# Reading a Mixed Surface: A Nanobody Against a DUF6894 Domain

This site poses a chemical problem: greasy and charged groups sit side by side. The target, a DUF6894 domain-containing protein from Methylobacteriaceae, offers nonpolar Ile8, Ile14 and Val38 and aromatic Tyr39. Close by lie basic Arg34 and Arg35 and acidic Asp16 and Asp42. A binder has to cover the first group without leaving the second unanswered.

Structures and outcomes alike come from a computer model that predicts them; nothing here is measured. Residues are numbered sequentially along each chain.

Target sequence: MPRYYFDIDDSISIHDEQGQDFSDSAAAQAEAFRRAAVYGGDPANLEKSGVIVVTVRDGPDSVVVRVRLICQVDDRKPGAGANSGVQGSMPHVA

Starting nanobody, the first reference: DVQLQASGGGSVQAGGSLRLSCVASQNISSFDSVGWYRQVPGSQRERVALIIFNSRAYAGSVEGRFTISRDNAKNSIYLQMNNLKPEDSAVYYCRALGRRDYWGQGTQVTVSS

In silico complex, binder last:
């Protein structure tokens, strides 16, 4: 069975040097989805920025697939929707 | 239900070493992540060292000084802490994450300058 490697990148990089055997790339991709979900389900891993990338490799420089899990925290400003259309690109200085 | 028992903390001079141990009541080989976290009073718990999906990851502040290991036969995780610094003083917690999230009770590490 081919060996696949699963790197995880967010604020740190975790390089997989051991790997795991799967029947094909589709099975490896399913495992990448699972790892992204487990990693992203831990609030400590996504507290600040919300992008986790799981990169599946079948060789040192051979990327098979990347899985991106994106979590966005939408910081609602009080009243932002009411005044959001104005572009203040030029200050009026006497 | 998994119980984690952390031990091995204590007081040590800067530059010294300690080895933390965490014994699980059940098989730890099935967990996606096992590792060590630490907390200073008034701060959030921070990640120190993990074994996650067969890979080891370390906080930048401890890389090269701390080593995490796992002994599946003894259901144990270890943290070898070398060249300890006063800023490493904290309560250290072991954690096992799988279908459920389990935490140990913690063990105090105090490093004096």

In the starting model, the nanobody's Asp32 (CDR1) and Arg95 (CDR3) form salt bridges with the target's Arg34 and Asp42. Between them, CDR2 lays Ile52, Phe53, Asn54 and Ala57 on the target, and framework Arg47 hydrogen-bonds to the target's Asn45. Each trial mutates the current reference, and a variant replaces it only if predicted to bind better.

## The CDR2 loop and the CDR3 arginine

Trial 1 combines N54Q in CDR2 with R95V in CDR3. What happens to binding?

Prediction: the pair is predicted to diminish binding greatly, so the reference stays. Asn54 packs on the target's Gln18 and Arg95 pairs with its Asp42; the variant gives no pose reliable enough to show new contacts. Valine carries no charge, so the lost salt bridge probably contributes.

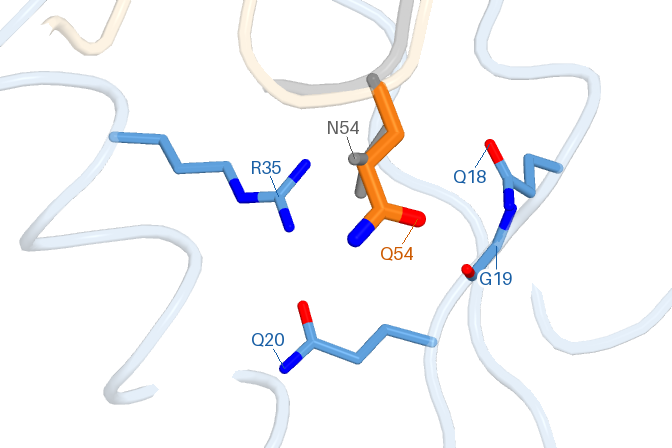
Close-up of N54Q near the target's Gln18, Gly19, Gln20 and Arg35; the old side chain is gray, the new one orange and the target's residues blue. These views use one predicted model apiece and draw its polar contacts as dashes; the description keeps to bonds found in a majority of the models.

Trial 2 makes A57Y in CDR2 and R95H in CDR3. Does a large aromatic group help at position 57?

Prediction: the complex is predicted to be strongly destabilized, and the reference is unchanged. Ala57 rests on the target's Ile14, while Arg95 holds Asp42. No dependable pose replaces these contacts. Tyrosine is far bulkier than alanine, which may crowd the loop, but R95H changes too, so the blame cannot be divided.

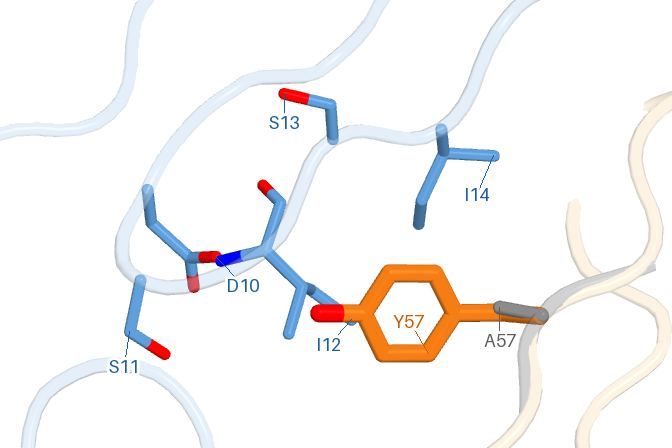
Close-up of A57Y, laid onto the earlier design's pose, with the target's Asp10, Ser11, Ile12, Ser13 and Ile14.

Trial 3 brings together F53L and S55T in CDR2 and R95H in CDR3. Can leucine stand in for phenylalanine here?

Prediction: this trio is expected to hurt badly, and the reference holds. Phe53 covers the target's Ile8, Arg35 and Val38, Ser55 only grazes Ile14, His15 and Asp16, and Arg95 pairs with Asp42. The model cannot place the variant with confidence. Leucine lacks the aromatic ring, a plausible part of the loss.

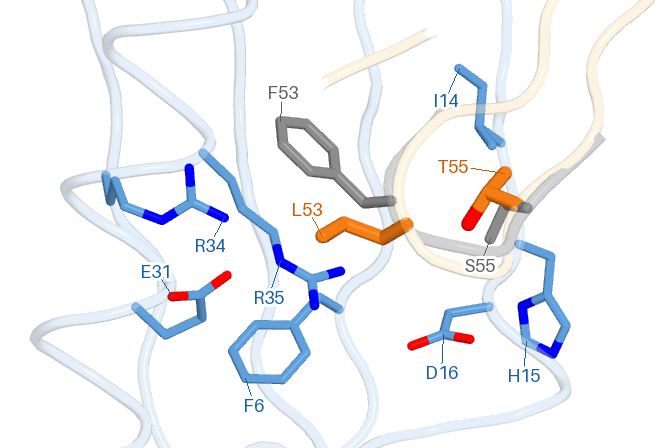
Close-up of F53L and S55T, laid onto the earlier design's pose, with target residues including Arg35, His15 and Asp16.

Trial 4 leaves those two salt bridges alone and makes S55T and R56Q in CDR2 and L97D in CDR3. Are these lighter contacts more forgiving?

Prediction: the variant is predicted to bind far worse, so nothing carries forward. Ser55 and Arg56 touch the target only lightly, around Ile14, and Leu97 does the same at Asp42. The new arrangement is unresolved. One likely factor is L97D, which would set a negative charge near the target's own acidic Asp42.

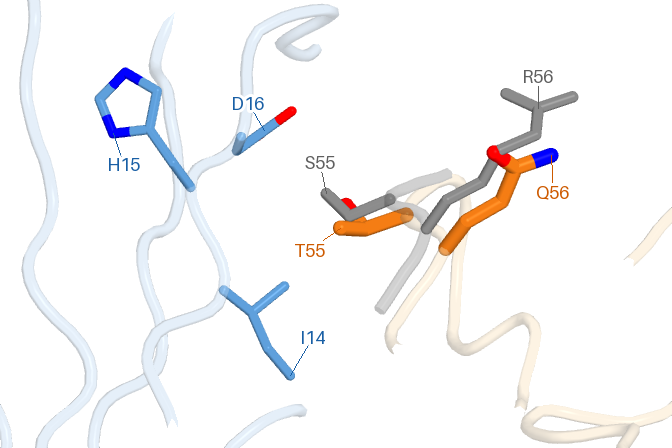
Close-up of S55T and R56Q beside the target's Ile14, His15 and Asp16.

## The CDR1 acid and the nonpolar CDR2 contacts

Trial 5 pairs D32E in CDR1 with F53L in CDR2. One mutation keeps its charge and the other stays nonpolar: is that enough?

Prediction: binding is predicted to be severely impaired, and the reference remains. Asp32 pairs with the target's Arg34 and also touches Val38; Phe53 covers Ile8, Arg35 and Val38. The variant's contacts cannot be read with confidence. Since glutamate retains the acid, the missing aromatic ring is a reasonable suspect, though not an isolated one.

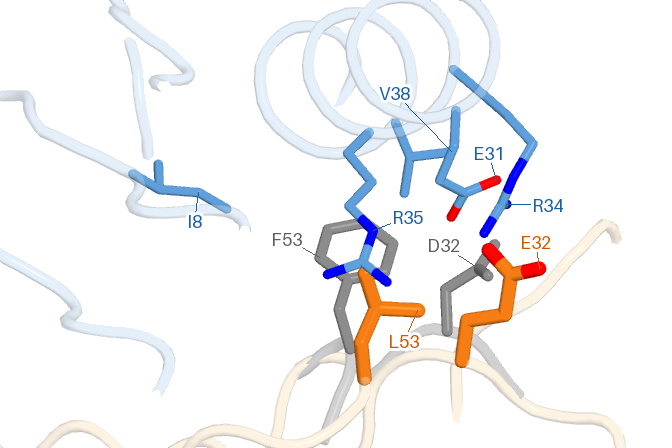
Close-up of F53L and D32E, laid onto the earlier design's pose, with the target's Ile8, Glu31, Arg34, Arg35 and Val38.

Trial 6 trims two neighbors in CDR2, with I52V and F53L. Does a smaller nonpolar surface suffice?

Prediction: the two together are predicted to destabilize the complex by a wide margin; the reference is kept. Ile52 sits against the target's Tyr39, next to the Phe53 contacts. No trustworthy pose emerges afterwards. Both replacements remain nonpolar but offer less bulk or no ring, so reduced coverage may explain the result.

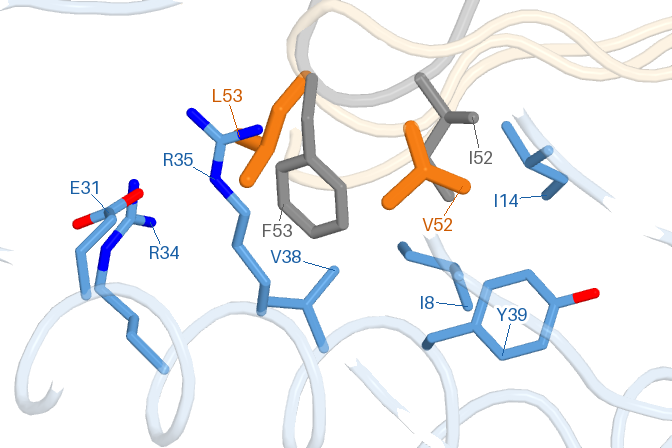
Close-up of F53L and I52V near target residues including Ile8, Val38 and Tyr39.

Trial 7 changes all three CDRs, with D32T, F53Y and R95I. This time position 53 stays aromatic. Does that rescue it?

Prediction: the triple mutant is expected to hurt binding heavily, leaving the reference in place. Asp32 and Arg95 supply the salt bridges to the target's Arg34 and Asp42, and neither threonine nor isoleucine is charged. Losing both pairs is a likely cause. With no firm pose, the effect of F53Y itself stays unknown.

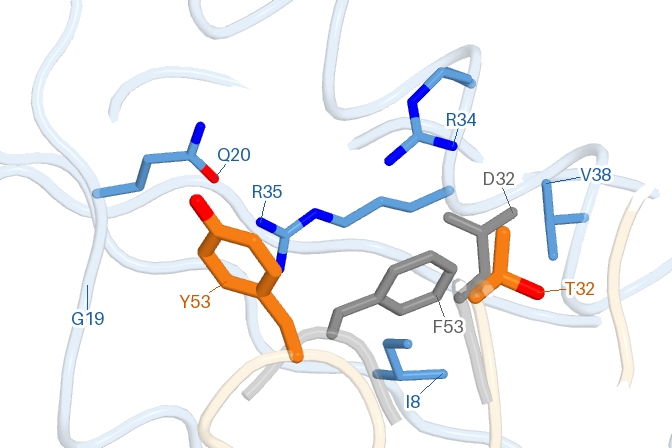
Close-up of F53Y and D32T, laid onto the earlier design's pose, with target residues including Ile8, Arg34, Arg35 and Val38.

Trial 8 makes I52Q and N54H, both in CDR2. How does a polar group fare at position 52?

Prediction: the variant is predicted to bind much worse, and the reference does not move. Ile52 meets the target's Tyr39 and Asn54 meets Gln18, but neither replacement has a reliably modelled contact. Polar glutamine probably suits the nonpolar role of Ile52 poorly, while the share owed to N54H is unclear.

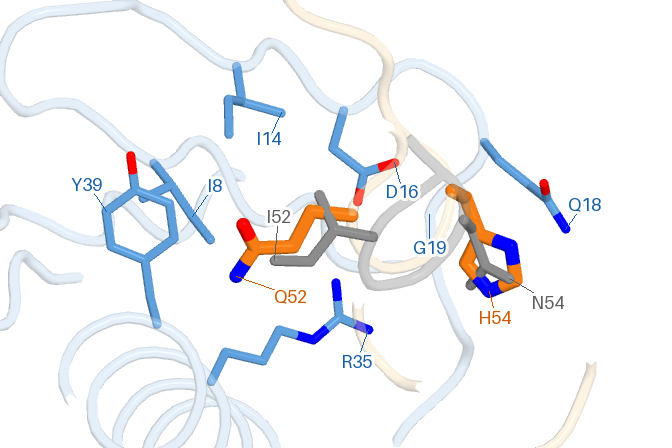
Close-up of I52Q and N54H near target residues including Tyr39, Gln18 and Asp16.

Trial 9 joins S55Q in CDR2 to R95M in CDR3. Can a long, uncharged side chain replace the arginine?

Prediction: a large drop in binding is predicted, so the reference survives. Ser55 makes only light contact around the target's Ile14, His15 and Asp16, whereas Arg95 forms the salt bridge to Asp42. The variant's pose is too uncertain to interpret. Methionine has length but no charge, which likely matters.

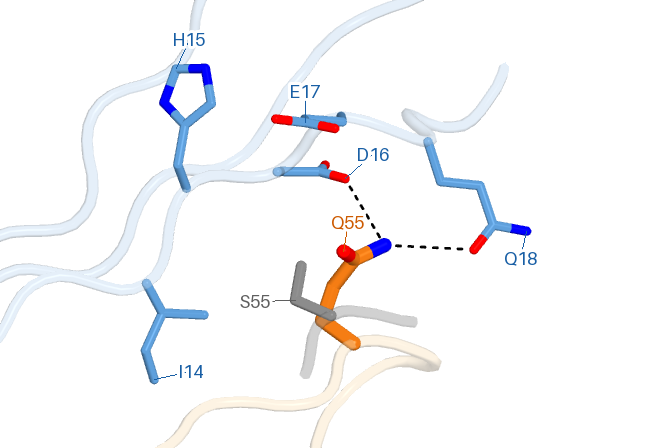
Close-up of S55Q near the target's Ile14, His15, Asp16, Glu17 and Gln18.

## Around the CDR2 anchor

Trial 10 makes S33D in CDR1 with L50M and R56K in CDR2. What do a new acid, a swapped nonpolar group and a conserved charge do together?

Prediction: the set is predicted to improve binding, and all three mutations enter the reference. Met50 now packs on the target's Ile14, which Leu50 did not steadily touch, and Ile52 reaches Ile14 as well. Asn54 gains hydrogen bonds to Asp16 and to the backbone of Gly19. Lys56 still only grazes Ile14. There are costs: Asp32 loses its contact with Val38, and Asp33 lies near the like-charged Asp42. The added nonpolar and polar contacts may outweigh them, but no single mutation earns the credit.

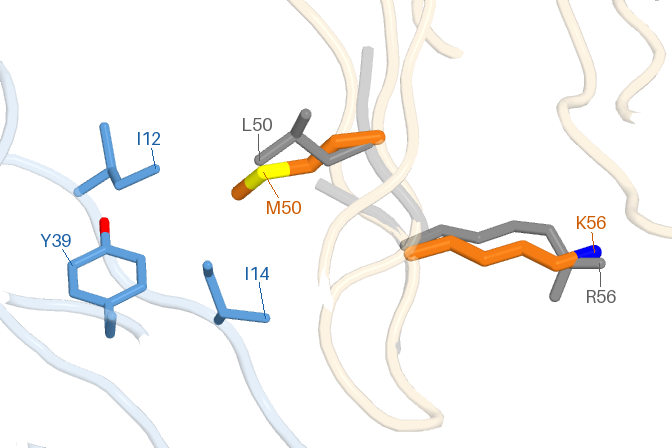
Close-up of L50M and R56K near the target's Ile12, Ile14 and Tyr39.

Trial 11 applies N54L and K56N in CDR2 and L97D in CDR3. Can position 54 become nonpolar?

Prediction: the complex is predicted to be strongly destabilized, and the reference stands. Asn54 hydrogen-bonds to the target's Asp16, Arg35 and Gly19 backbone, and Leu97 packs on Asp42. No confident contacts remain to compare. Leucine's side chain cannot hydrogen-bond, a probable part of the loss, though L97D again adds an acid near Asp42.

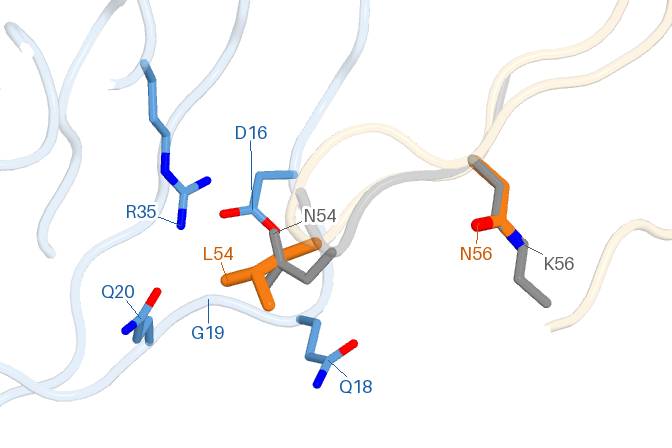
Close-up of N54L and K56N, laid onto the earlier design's pose, with the target's Asp16, Gln18, Gly19, Gln20 and Arg35.

Trial 12 makes two acid-for-acid mutations, D32E in CDR1 and D101E in CDR3. Does one extra carbon in each matter?

Prediction: the pair is predicted to boost binding, and both mutations carry forward. Glu32 keeps the salt bridge to the target's Arg34, and position 101 has no steady target contact before or after. Retained charge fits a preserved interface, but the contacts do not explain the gain.

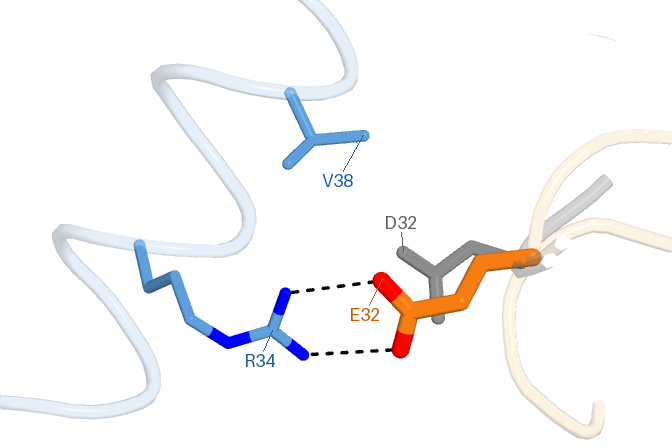
Close-up of D32E near the target's Arg34 and Val38.

## The outer contacts and the loop center

Trial 13 makes E32T in CDR1 and L97I in CDR3. Is the CDR1 charge dispensable now?

Prediction: binding is predicted to fall sharply, so the reference is retained. Glu32 pairs with the target's Arg34 and Leu97 packs on Asp42; the variant shows no dependable version of either. Threonine cannot supply the negative charge, the likelier problem, although L97I is not tested apart from it.

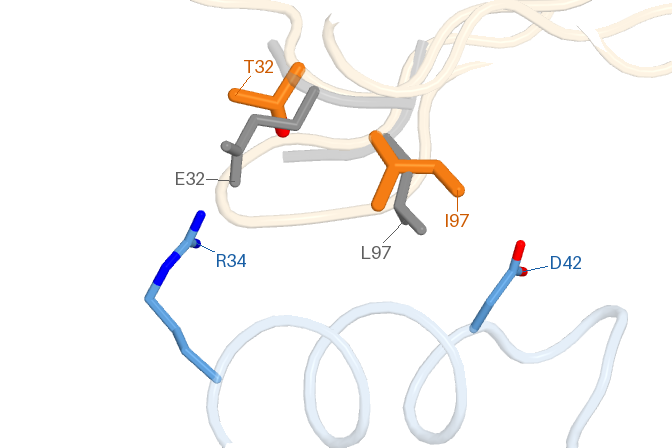
Close-up of E32T and L97I, laid onto the earlier design's pose, with the target's Arg34 and Asp42.

Trial 14 stays in CDR2 with F53V and K56D. What follows from a small group at 53 and a reversed charge at 56?

Prediction: the double mutant is expected to hurt greatly, and the reference persists. Phe53 covers the target's Ile8, Arg35 and Val38, while Lys56 only brushes Ile14. The model finds no secure pose. Valine is smaller and has no ring, so lost coverage is a fair inference, with K56D a possible contributor.

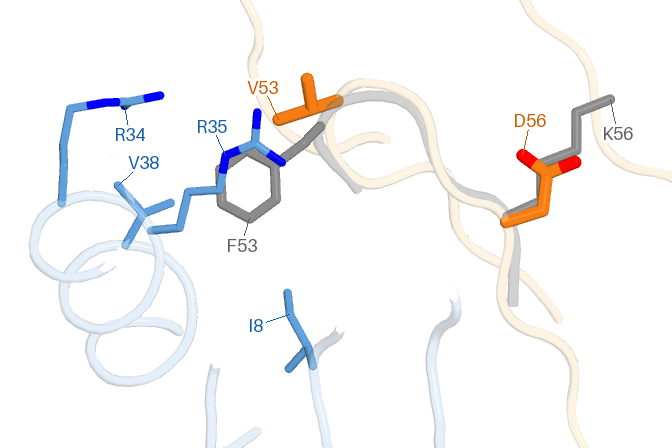
Close-up of F53V and K56D, laid onto the earlier design's pose, with the target's Ile8, Arg34, Arg35 and Val38.

Trial 15 exchanges nonpolar groups: F31I and V34L in CDR1 and L97M in CDR3. Do such conservative changes register?

Prediction: the trio is predicted to stabilize the complex, and all three mutations join the reference. Met97 still packs on the target's Asp42, as Leu97 did. Positions 31 and 34 lack steady target contacts both before and after. The listed contacts therefore leave the improvement unexplained.

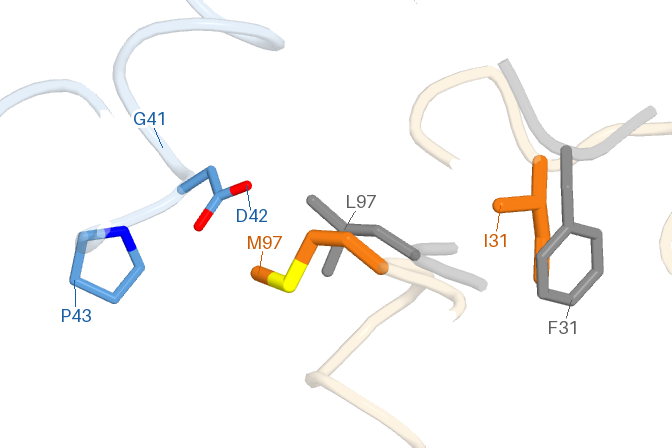
Close-up of L97M and F31I near the target's Gly41, Asp42 and Pro43.

Trial 16 enlarges two small CDR2 residues, with S55L and A57T. Is there room for them?

Prediction: the variant is predicted to bind far worse, and the reference is unchanged. Ser55 lightly touches the target's Ile14, His15 and Asp16, and Ala57 packs on Ile14. No reliable pose shows what replaces this. Both new side chains are larger, so crowding is plausible.

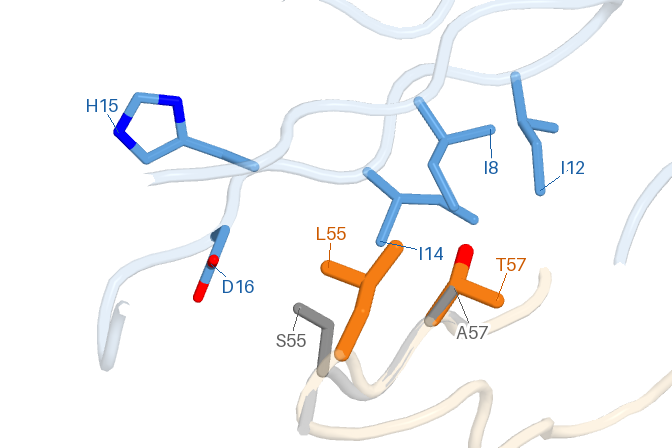
Close-up of S55L and A57T, laid onto the earlier design's pose, with the target's Ile8, Ile12, Ile14, His15 and Asp16.

The last reference, from trial 15, is the overall best, and is predicted to bind far better than the starting design.

Final nanobody: DVQLQASGGGSVQAGGSLRLSCVASQNISSIEDLGWYRQVPGSQRERVAMIIFNSKAYAGSVEGRFTISRDNAKNSIYLQMNNLKPEDSAVYYCRAMGRREYWGQGTQVTVSS

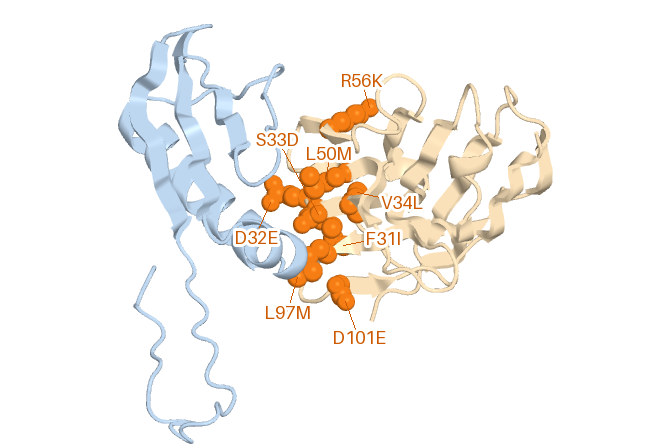
The whole final complex, with the target pale blue, the binder pale orange and side chains that differ from the start shown as orange spheres.

## What this target wants from a binder

The predictions favor opposite charges at the two ends of the interface. Position 32 wants an acid for the target's Arg34: aspartate and glutamate both serve, while threonine appears only in variants that fare far worse. Position 95 favors arginine for Asp42; valine, histidine, isoleucine and methionine all accompany large losses.

Between these ends, CDR2 favors a nonpolar Ile52 against Ile14 and Tyr39, and Phe53 over Ile8, Arg35 and Val38. Every replacement tried at either position coincides with a large loss, always alongside another mutation. Asn54 suits its polar surroundings, and glutamine, histidine and leucine all fail in combination. Small residues look safest at 55 and 57, and methionine at 50 adds a modelled contact with Ile14.

Some advice is less certain. Position 56 goes from arginine to lysine in an improved variant, while uncharged or acidic replacements appear only in poor ones. At 97, methionine is compatible with improvement; aspartate is best avoided near Asp42, although Asp33 is accepted close by. Framework Arg47, never mutated, keeps its hydrogen bond to Asn45 and is a sensible residue to preserve.